Designing a minibinder against AP complex subunit sigma

The binder covers an exposed strand of its target, AP complex subunit sigma, along with the flanking helices and a neighbouring patch of loop and helix. The binder has 91 residues, folded into two strands and three helices.

Target sequence: MIKAVLIFNNHGKPRLMQWYQQLDVNTQQEMLKEIFSLVQKRQHYATLYFVFVVDSSESELGILDLIQVFVEALDRIFTNVCELDLIFRPDDIYAMLSEIISGGMVLETSVHDIVSMVDIKKPK

Starting binder: PPPSSVDLSQVETTEVRDDDGRVLRAYVVPNNPAALADPNNPNALSAEELREQRALMERWAAENPSRPAEYARAKLAEFDELIRRAEEAEQ

Computed backbone of the complex, before any changes:
Amino acid sequence: MIKAVLIFNNHGKPRLMQWYQQLDVNTQQEMLKEIFSLVQKRQHYATLYFVFVVDSSESELGILDLIQVFVEALDRIFTNVCELDLIFRPDDIYAMLSEIISGGMVLETSVHDIVSMVDIKKPK
Amino acid sequence: PPPSSVDLSQVETTEVRDDDGRVLRAYVVPNNPAALADPNNPNALSAEELREQRALMERWAAENPSRPAEYARAKLAEFDELIRRAEEAEQ
């Protein structure tokens, strides 16, 4: 099962946080600190970091494919998705994520179908 | 899978623990911010395709005037830069 989906900027600031497992705030903070330390070590061209936290039931190859599906769908909806999209349209991002994942369970993996579902449910 | 808005060659993993001490795995994947204008990317958009996307964003901004003008302006400027890179690559 997927336990969380997180997005950080290149300064380690969270821009999206979706928890599927109920966790104590201190546990959430420890996870964020651990993940943030990993992001802080990197010095390269990236502006965003996409994070999937999963249990042992999820295969590495399956999660990497899902991350690619998630970001490709974002790119089609927002065209070259960037931090500004997360800051100014967070509800649109969460709505798209809900078409892919519900309760830590993968619902949809077709980029075309994800984009079509979001277009039908256009938020105002 | 090859070139996308994420760079899967730069994946990092770490272990984190839930409230019960159970081990979870975090997959951390960086974006590729100029992927759509990269001439080596098979999924890159042409300058004309980028202009079409820019026009859609411009129309969206006109139809949603309650949204921050700063966001629309910044996004259109990003499209202009991607178009410039795509035109340069096509010459």
């Amino acid at each position: 099962m997927i336990k969380a989906v997180l997005i950080f900027n290149n300064h380690g600031k969270p821009r999206l946080m979706q928890w599927y497992q109920q966790l104590d705030v201190n546990t959430q903070q420890e996870m964020l600190k651990e993940i943030f330390s990993l992001v802080q070590k990197r010095q390269h061209y990236a502006t965003l970091y996409f994070v999937f936290v999963v249990d042992s039931s999820e295969s590495e190859l399956g999660i990497l494919d899902l991350i690619q599906v998630f970001v490709e769908a974002l790119d089609r909806i927002f065209t070259n998705v960037c931090e500004l999209d997360l800051i100014f349209r967070p509800d649109d991002i969460y709505a798209m994520l809900s078409e892919i994942i519900s309760g830590g369970m993968v619902l949809e993996t077709s980029v075309h179908d994800i984009v079509s579902m979001v277009d039908i449910k256009k938020p105002k | 899978p090859p070139p996308s808005s994420v760079d899967l060659s730069q994946v990092e993993t770490t272990e984190v623990r839930d409230d019960d001490g159970r081990v979870l795995r975090a997959y951390v994947v960086p974006n590729n911010p100029a992927a759509l204008a990269d001439p080596n990317n098979p999924n890159a958009l042409s300058a004309e395709e980028l202009r079409e996307q820019r026009a859609l964003m411009e129309r969206w901004a006109a139809e949603n005037p309650s949204r921050p003008a700063e966001y629309a302006r910044a996004k259109l400027a990003e499209f202009d830069e991607l178009i410039r890179r795509a035109e340069e690559a096509e010459q």

Nothing here is measured: every structure and every effect on binding is a computed prediction. Each mutant is made from the best design so far, called the reference. Residues spelled out in full are the binder's, and three-letter names are the target's unless marked otherwise.

1. Q: Asparagine 31 hydrogen-bonds to Thr47 and Leu48, and leucine 36 rests against Asn80. Does predicted binding rise after mutating asparagine 31 to glycine and leucine 36 to serine? A: No, it stays flat, and the reference stands. Serine makes no lasting contact, but glycine keeps the backbone hydrogen bond to Leu48, which may be all this strand end needs.

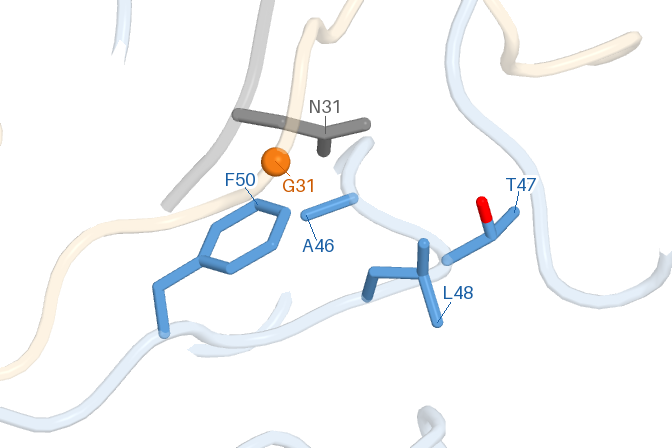
Asparagine 31 (gray) to glycine (orange), with target Thr47, Leu48 and Phe50 in blue. The close-ups each come from a single predicted structure, whose polar contacts are dashed; a bond that most other predictions lack is treated as absent in the text.

2. Q: Aspartate 7 hydrogen-bonds to Tyr45, while tyrosine 27, in the second strand, lies against Val54, Glu60 and Ile63. Is mutating aspartate 7 to glycine and tyrosine 27 to arginine neutral? A: Yes, it is predicted to be neutral. The Tyr45 bond goes. Arginine retains the backbone bond to Phe52 and the Ile63 contact, and its salt bridge with Glu60 may offset the losses.

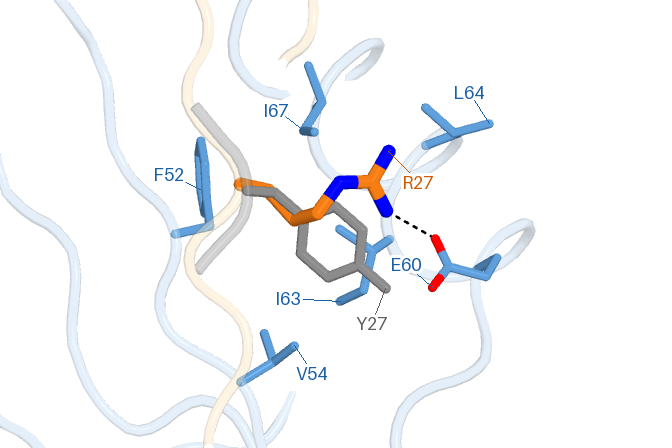
Tyrosine 27 to arginine, with target Phe52, Val54, Glu60 and Ile63.

3. Q: Valine 28 sits against Leu38, Tyr49 and Val51, while arginine 67, in a loop, has no stable partner. Imagine mutating valine 28 to proline and arginine 67 to lysine: how would affinity compare? A: Predicted affinity is lower, so both are dropped. Proline trades Tyr49 for Val39, lysine stays unengaged, and the binder shifts on the target. Proline's constrained backbone probably suits this paired strand poorly, though neither mutation is tested alone.

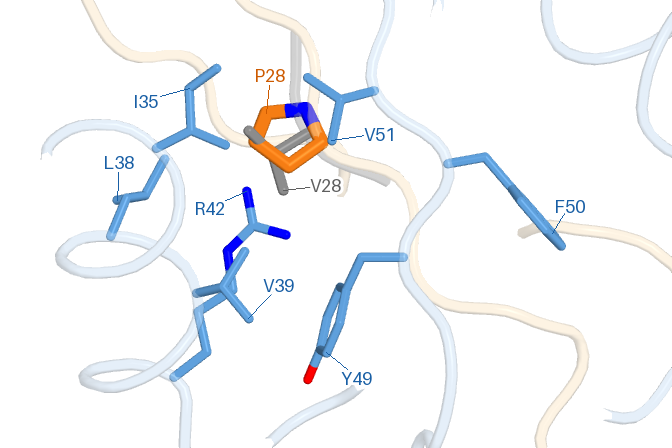
Valine 28 to proline, with target Leu38, Val39, Tyr49 and Val51.

4. Q: Glutamate 78, in the third helix, only grazes Cys82. Does mutating glutamate 78 to glutamine lose or gain affinity? A: Neither is predicted. Glutamine brushes Cys82 and Leu84, suggesting that the charge matters little at so slight a contact.

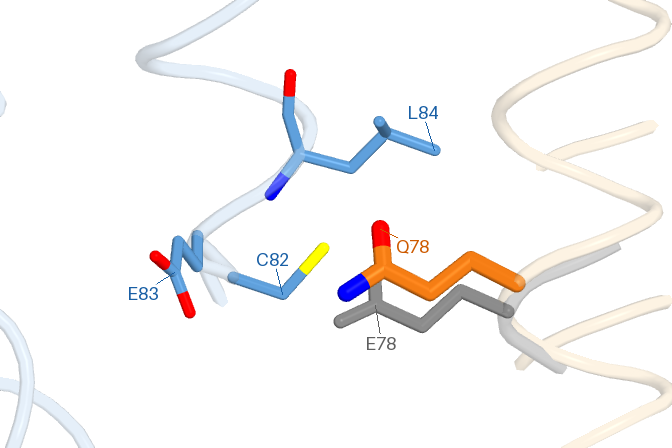
Glutamate 78 to glutamine near target Cys82 and Leu84, with the old binder overlaid on the new pose.

5. Q: Methionine 57, in the second helix, has no lasting contact, and glutamate 78 grazes Cys82. Does binding rise after mutating methionine 57 to isoleucine and glutamate 78 to phenylalanine? A: Yes, predicted binding rises, and this mutant becomes the reference. Isoleucine meets Thr79, while phenylalanine finds no consistent partner. Binder Ala74 now touches Leu84, and binder Tyr71 hydrogen-bonds to Arg89. The helices may sit more snugly, but neither mutation can take the credit alone.

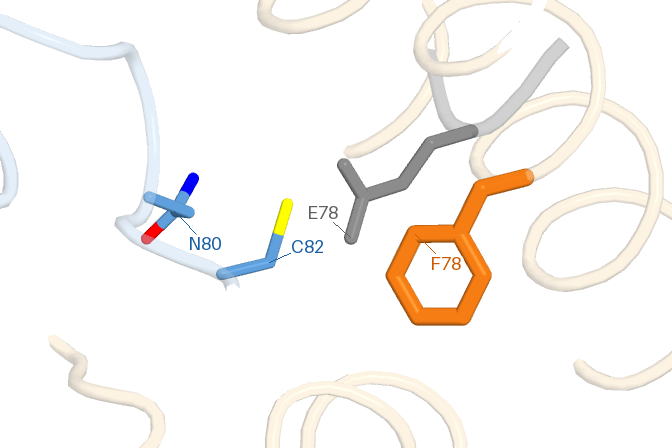
Glutamate 78 to phenylalanine, with target Asn80 and Cys82.

6. Q: Aspartate 18, in the first strand, hydrogen-bonds to Gln21. Is aspartate 18 to isoleucine a neutral change? A: Yes, it is computed to be neutral, and the reference stays. Isoleucine leans on Thr27 instead, and binder Asp19 loses its Leu23 contact and its bond to the Asp24 backbone. New nonpolar contact plausibly balances the lost hydrogen bonds.

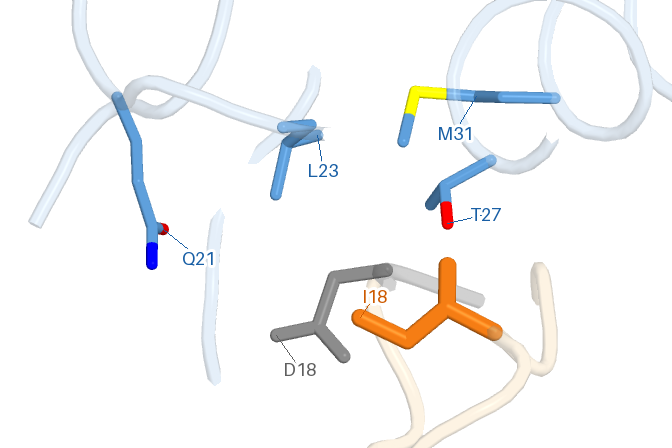
Aspartate 18 to isoleucine, with target Gln21, Leu23 and Thr27.

7. Q: Leucine 45, in a loop, has no steady partner, and tryptophan 60, in the second helix, lies against Arg89. How would affinity compare after mutating leucine 45 to proline and tryptophan 60 to leucine? A: Predicted affinity is comparable. Neither new residue engages the target, binder Arg67 loses a salt bridge with Asp92, and binder Tyr71 loses its bond to Arg89. These contacts appear dispensable.

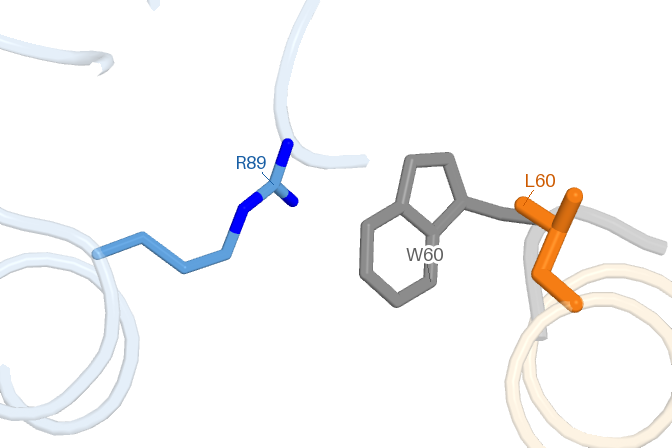
Tryptophan 60 to leucine, with target Arg89.

8. Q: Tyrosine 27 pairs with the Phe52 backbone and touches Val54, Glu60 and Ile63. Does tyrosine 27 to phenylalanine lose or gain affinity? A: The prediction is neither gain nor loss. Phenylalanine preserves all these contacts, so the hydroxyl seems to add little.

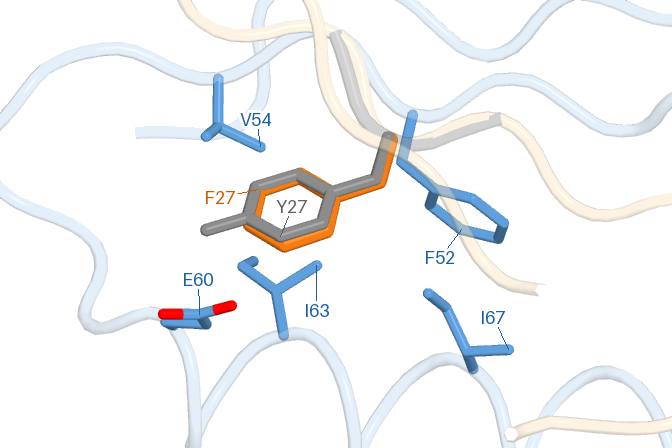
Tyrosine 27 to phenylalanine, with target Phe52, Val54, Glu60 and Ile63.

9. Q: Aspartate 19, in the loop between the strands, touches Leu23 and hydrogen-bonds to Asp24 and Thr27; arginine 25 pairs with the Val54 backbone. Does binding rise after mutating aspartate 19 to proline and arginine 25 to proline? A: No, modelled binding stays flat. Proline 19 rests on Leu23 and Thr27, perhaps replacing hydrogen bonds with packing. Proline 25 lies against Val54 and keeps the backbone bond, presumably through its carbonyl, since proline has no amide hydrogen.

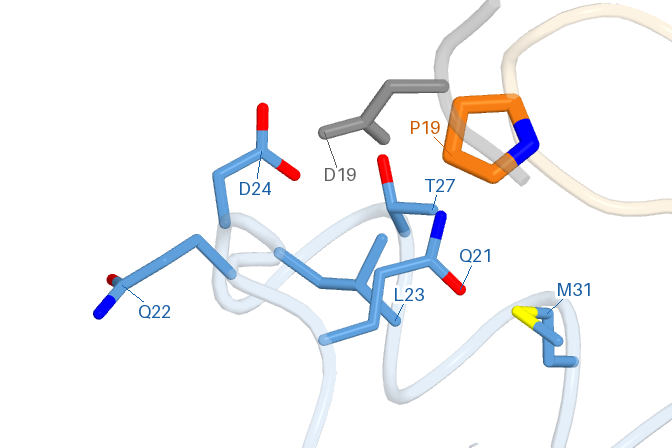
Aspartate 19 to proline, with target Leu23, Asp24 and Thr27.

10. Q: Glutamine 10, in a loop, skims His44. Is glutamine 10 to glutamate neutral for binding? A: Yes, it is expected to be neutral. Glutamate only brushes Arg42, probably too loosely for the opposite charges to help.

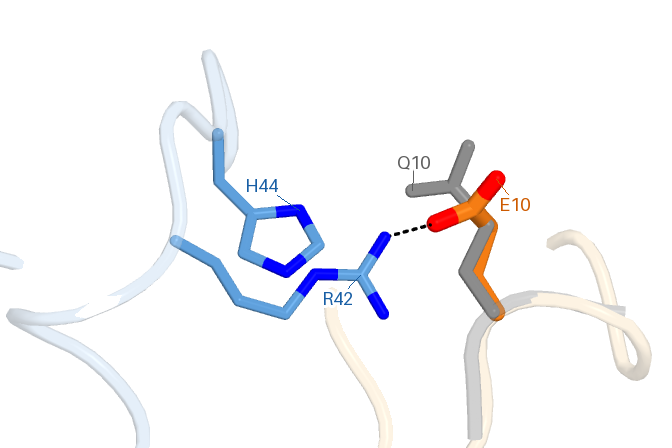
Glutamine 10 to glutamate, with target Arg42 and His44.

11. Q: In this reference, asparagine 31 touches Leu48 and bonds to its backbone. Imagine only asparagine 31 to glycine: how would affinity compare? A: Predicted affinity is roughly unchanged. Glycine makes backbone bonds with Thr47 and Leu48, again suggesting that the main chain does the work here.

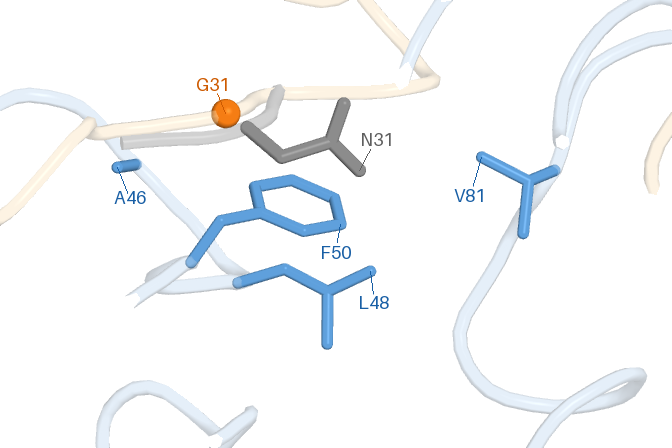
Asparagine 31 to glycine, with target Ala46, Leu48 and Phe50.

12. Q: Leucine 50, in the second helix, makes no consistent target contact. Does leucine 50 to phenylalanine lose or gain affinity? A: It gains predicted affinity and becomes the reference. The larger side chain only just reaches Asn80, so the contacts do not explain the gain.

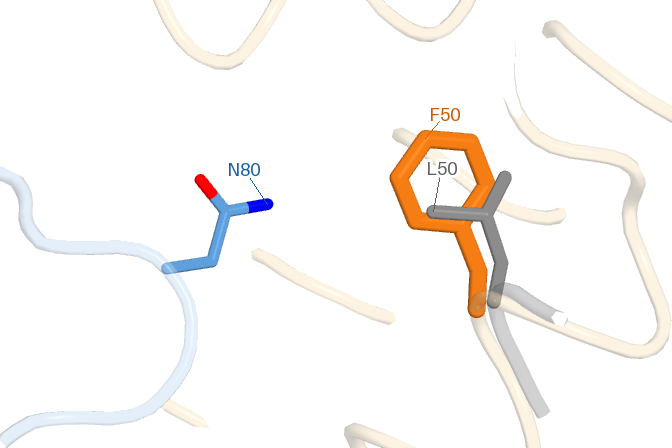
Leucine 50 to phenylalanine, with target Asn80.

13. Q: Arginine 67 forms a salt bridge with Asp92 near the like-charged Arg89. Lysine 75, in the third helix, bonds to the target backbone at Phe78, Thr79 and Asn80, touches Cys82 and pairs with Asp85. Does binding rise after mutating arginine 67 to asparagine and lysine 75 to arginine? A: No, predicted binding falls, and both are discarded. Asparagine loses contact, while arginine 75 keeps lysine's partners and also presses against Leu84 and Asp85. Mutant 7 loses the Asp92 bridge at no apparent cost, so crowding at position 75 is plausible, but neither mutation is isolated.

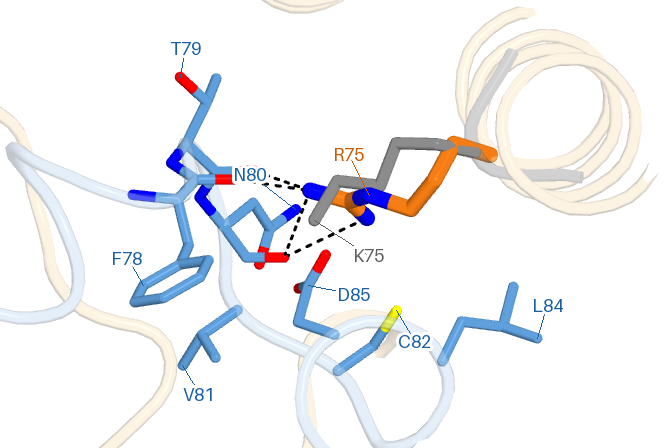
Lysine 75 to arginine, with target Phe78, Thr79, Asn80, Cys82, Leu84 and Asp85.

14. Q: Serine 5, in the opening loop, grazes Asp75, and phenylalanine 78 now rests on Cys82. Is mutating serine 5 to glutamine and phenylalanine 78 to methionine neutral? A: Yes, the prediction is neutral. Glutamine hydrogen-bonds to Asp75 and the Val81 backbone, perhaps merely replacing bonds to water. Methionine keeps the Cys82 contact, which apparently needs no aromatic ring.

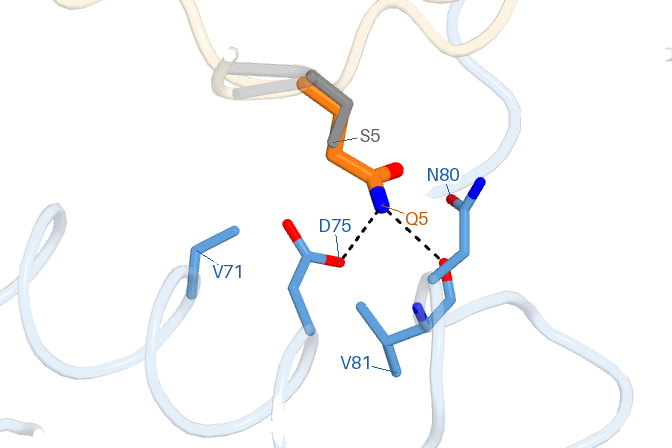
Serine 5 to glutamine, with target Asp75 and Val81.

15. Q: Valine 11, just before the first strand, touches Leu64. How would affinity compare after mutating valine 11 to isoleucine? A: Computed affinity is comparable. Isoleucine contacts Ile67 instead, while binder Leu8 lets go of that residue, so nonpolar contact seems merely redistributed.

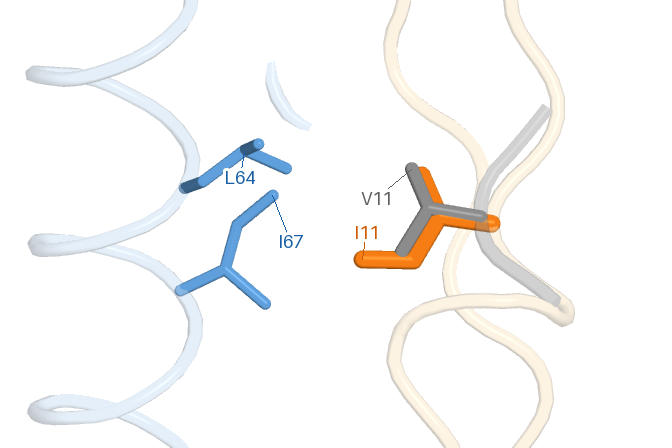
Valine 11 to isoleucine, with target Leu64 and Ile67.

16. Q: Arginine 17, in the first strand, scarcely reaches Thr27 and Met31. Does arginine 17 to glycine lose or gain affinity? A: Neither, by prediction. Glycine has the same marginal contacts, suggesting that the long side chain contributes little.

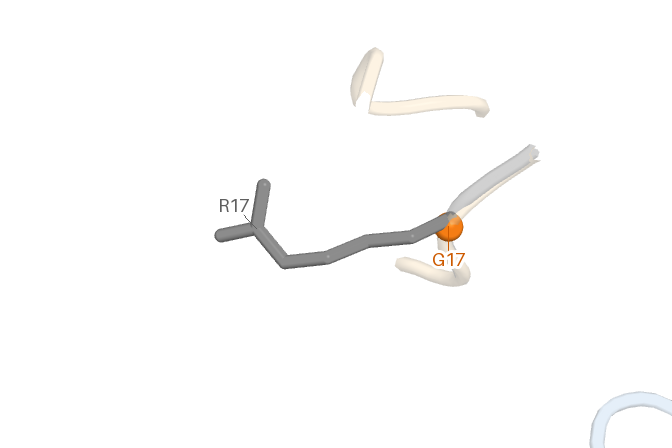
Arginine 17 to glycine, with no target residue near enough to draw.

17. Q: Valine 11 touches Leu64, and glutamate 12 lies against Leu38 and forms a salt bridge with Arg42. Does binding rise after mutating valine 11 to asparagine and glutamate 12 to lysine? A: No, predicted binding stays flat. Asparagine still meets Leu64 and lysine still meets Leu38, but the salt bridge disappears. Flexible lysine may simply turn its charge away from Arg42.

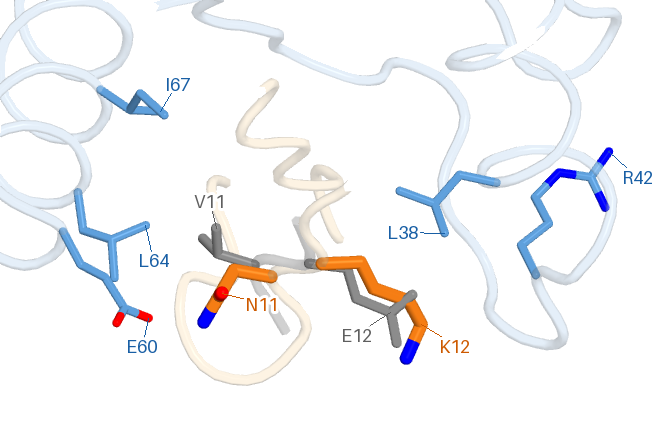
Valine 11 to asparagine and glutamate 12 to lysine, with target Leu38, Arg42 and Leu64.

18. Q: Tyrosine 27 still touches Val54, Glu60 and Ile63. With phenylalanine 50 in the binder, is tyrosine 27 to phenylalanine neutral? A: Yes, it is again predicted to be neutral. Those contacts and the Phe52 backbone bond persist, consistent with a dispensable hydroxyl.

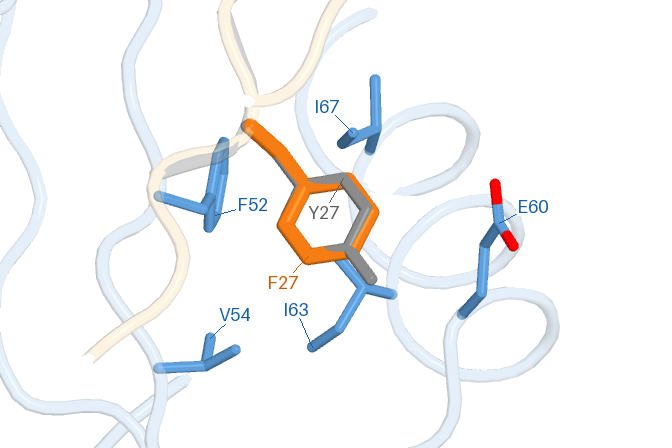
Tyrosine 27 to phenylalanine, with target Phe52, Val54, Glu60 and Ile63.

19. Q: Glutamate 12 touches Leu38 and pairs its charge with Arg42. Imagine only glutamate 12 to glutamine: how would affinity compare? A: Expected affinity is roughly unchanged, and the reference stands. Glutamine touches both residues without the salt bridge, which, as in mutant 17, seems unnecessary.

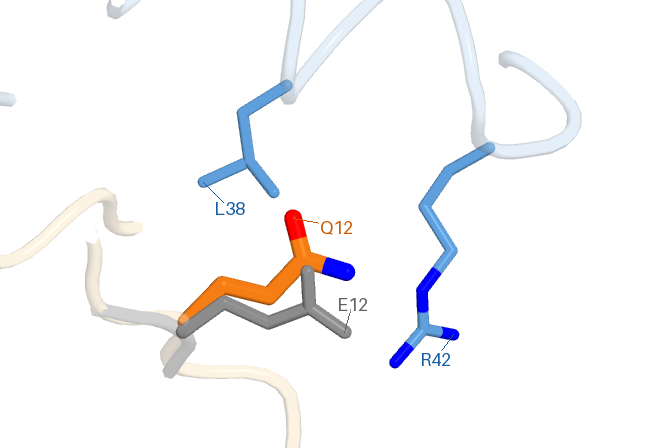
Glutamate 12 to glutamine, with target Leu38 and Arg42.

The best design is mutant 12, carrying leucine 50 to phenylalanine, methionine 57 to isoleucine and glutamate 78 to phenylalanine. It is predicted to bind far better than the starting binder, and its interface is modelled with confidence.

Final binder: PPPSSVDLSQVETTEVRDDDGRVLRAYVVPNNPAALADPNNPNALSAEEFREQRALIERWAAENPSRPAEYARAKLAFFDELIRRAEEAEQ

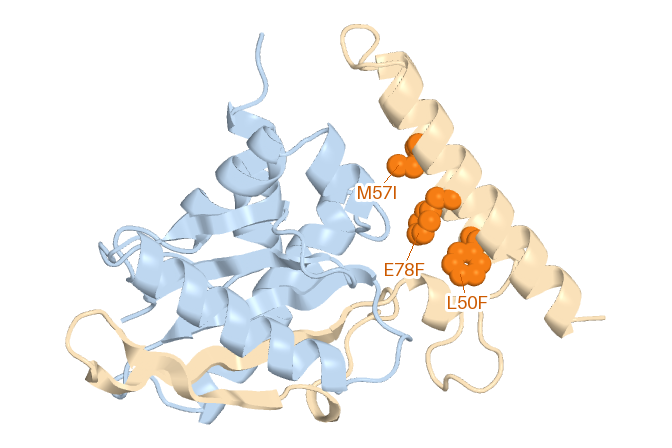
The final complex, with the target pale blue, the binder pale orange and the mutated side chains as orange spheres.

The predictions favor a binder strand, spanning positions 24 to 31, whose backbone pairs with target Leu48, Phe50, Phe52 and Val54. Nonpolar side chains at binder positions 24, 26, 28 and 29 cover that target strand and its flanking helices. Position 27 accepts tyrosine, phenylalanine or arginine, all long enough to reach Ile63, while position 31 needs no side chain.

On the target patch from Thr79 to Arg89, the predictions favor hydrophobic residues in the binder's helices: phenylalanine at 50, and isoleucine at 57 together with phenylalanine or methionine at 78. Binder Tyr71, never mutated, and binder Lys75 supply packing and polar bonds around Asp85.

Changing charges or hydrogen bonds at binder positions 5, 7, 10, 12 and 17 to 19 brings no predicted benefit. Proline is tolerated at 19, 25 and 45. The combinations to avoid are proline at 28 with lysine at 67, and asparagine at 67 with arginine at 75, so the predictions favor keeping valine 28, arginine 67 and lysine 75.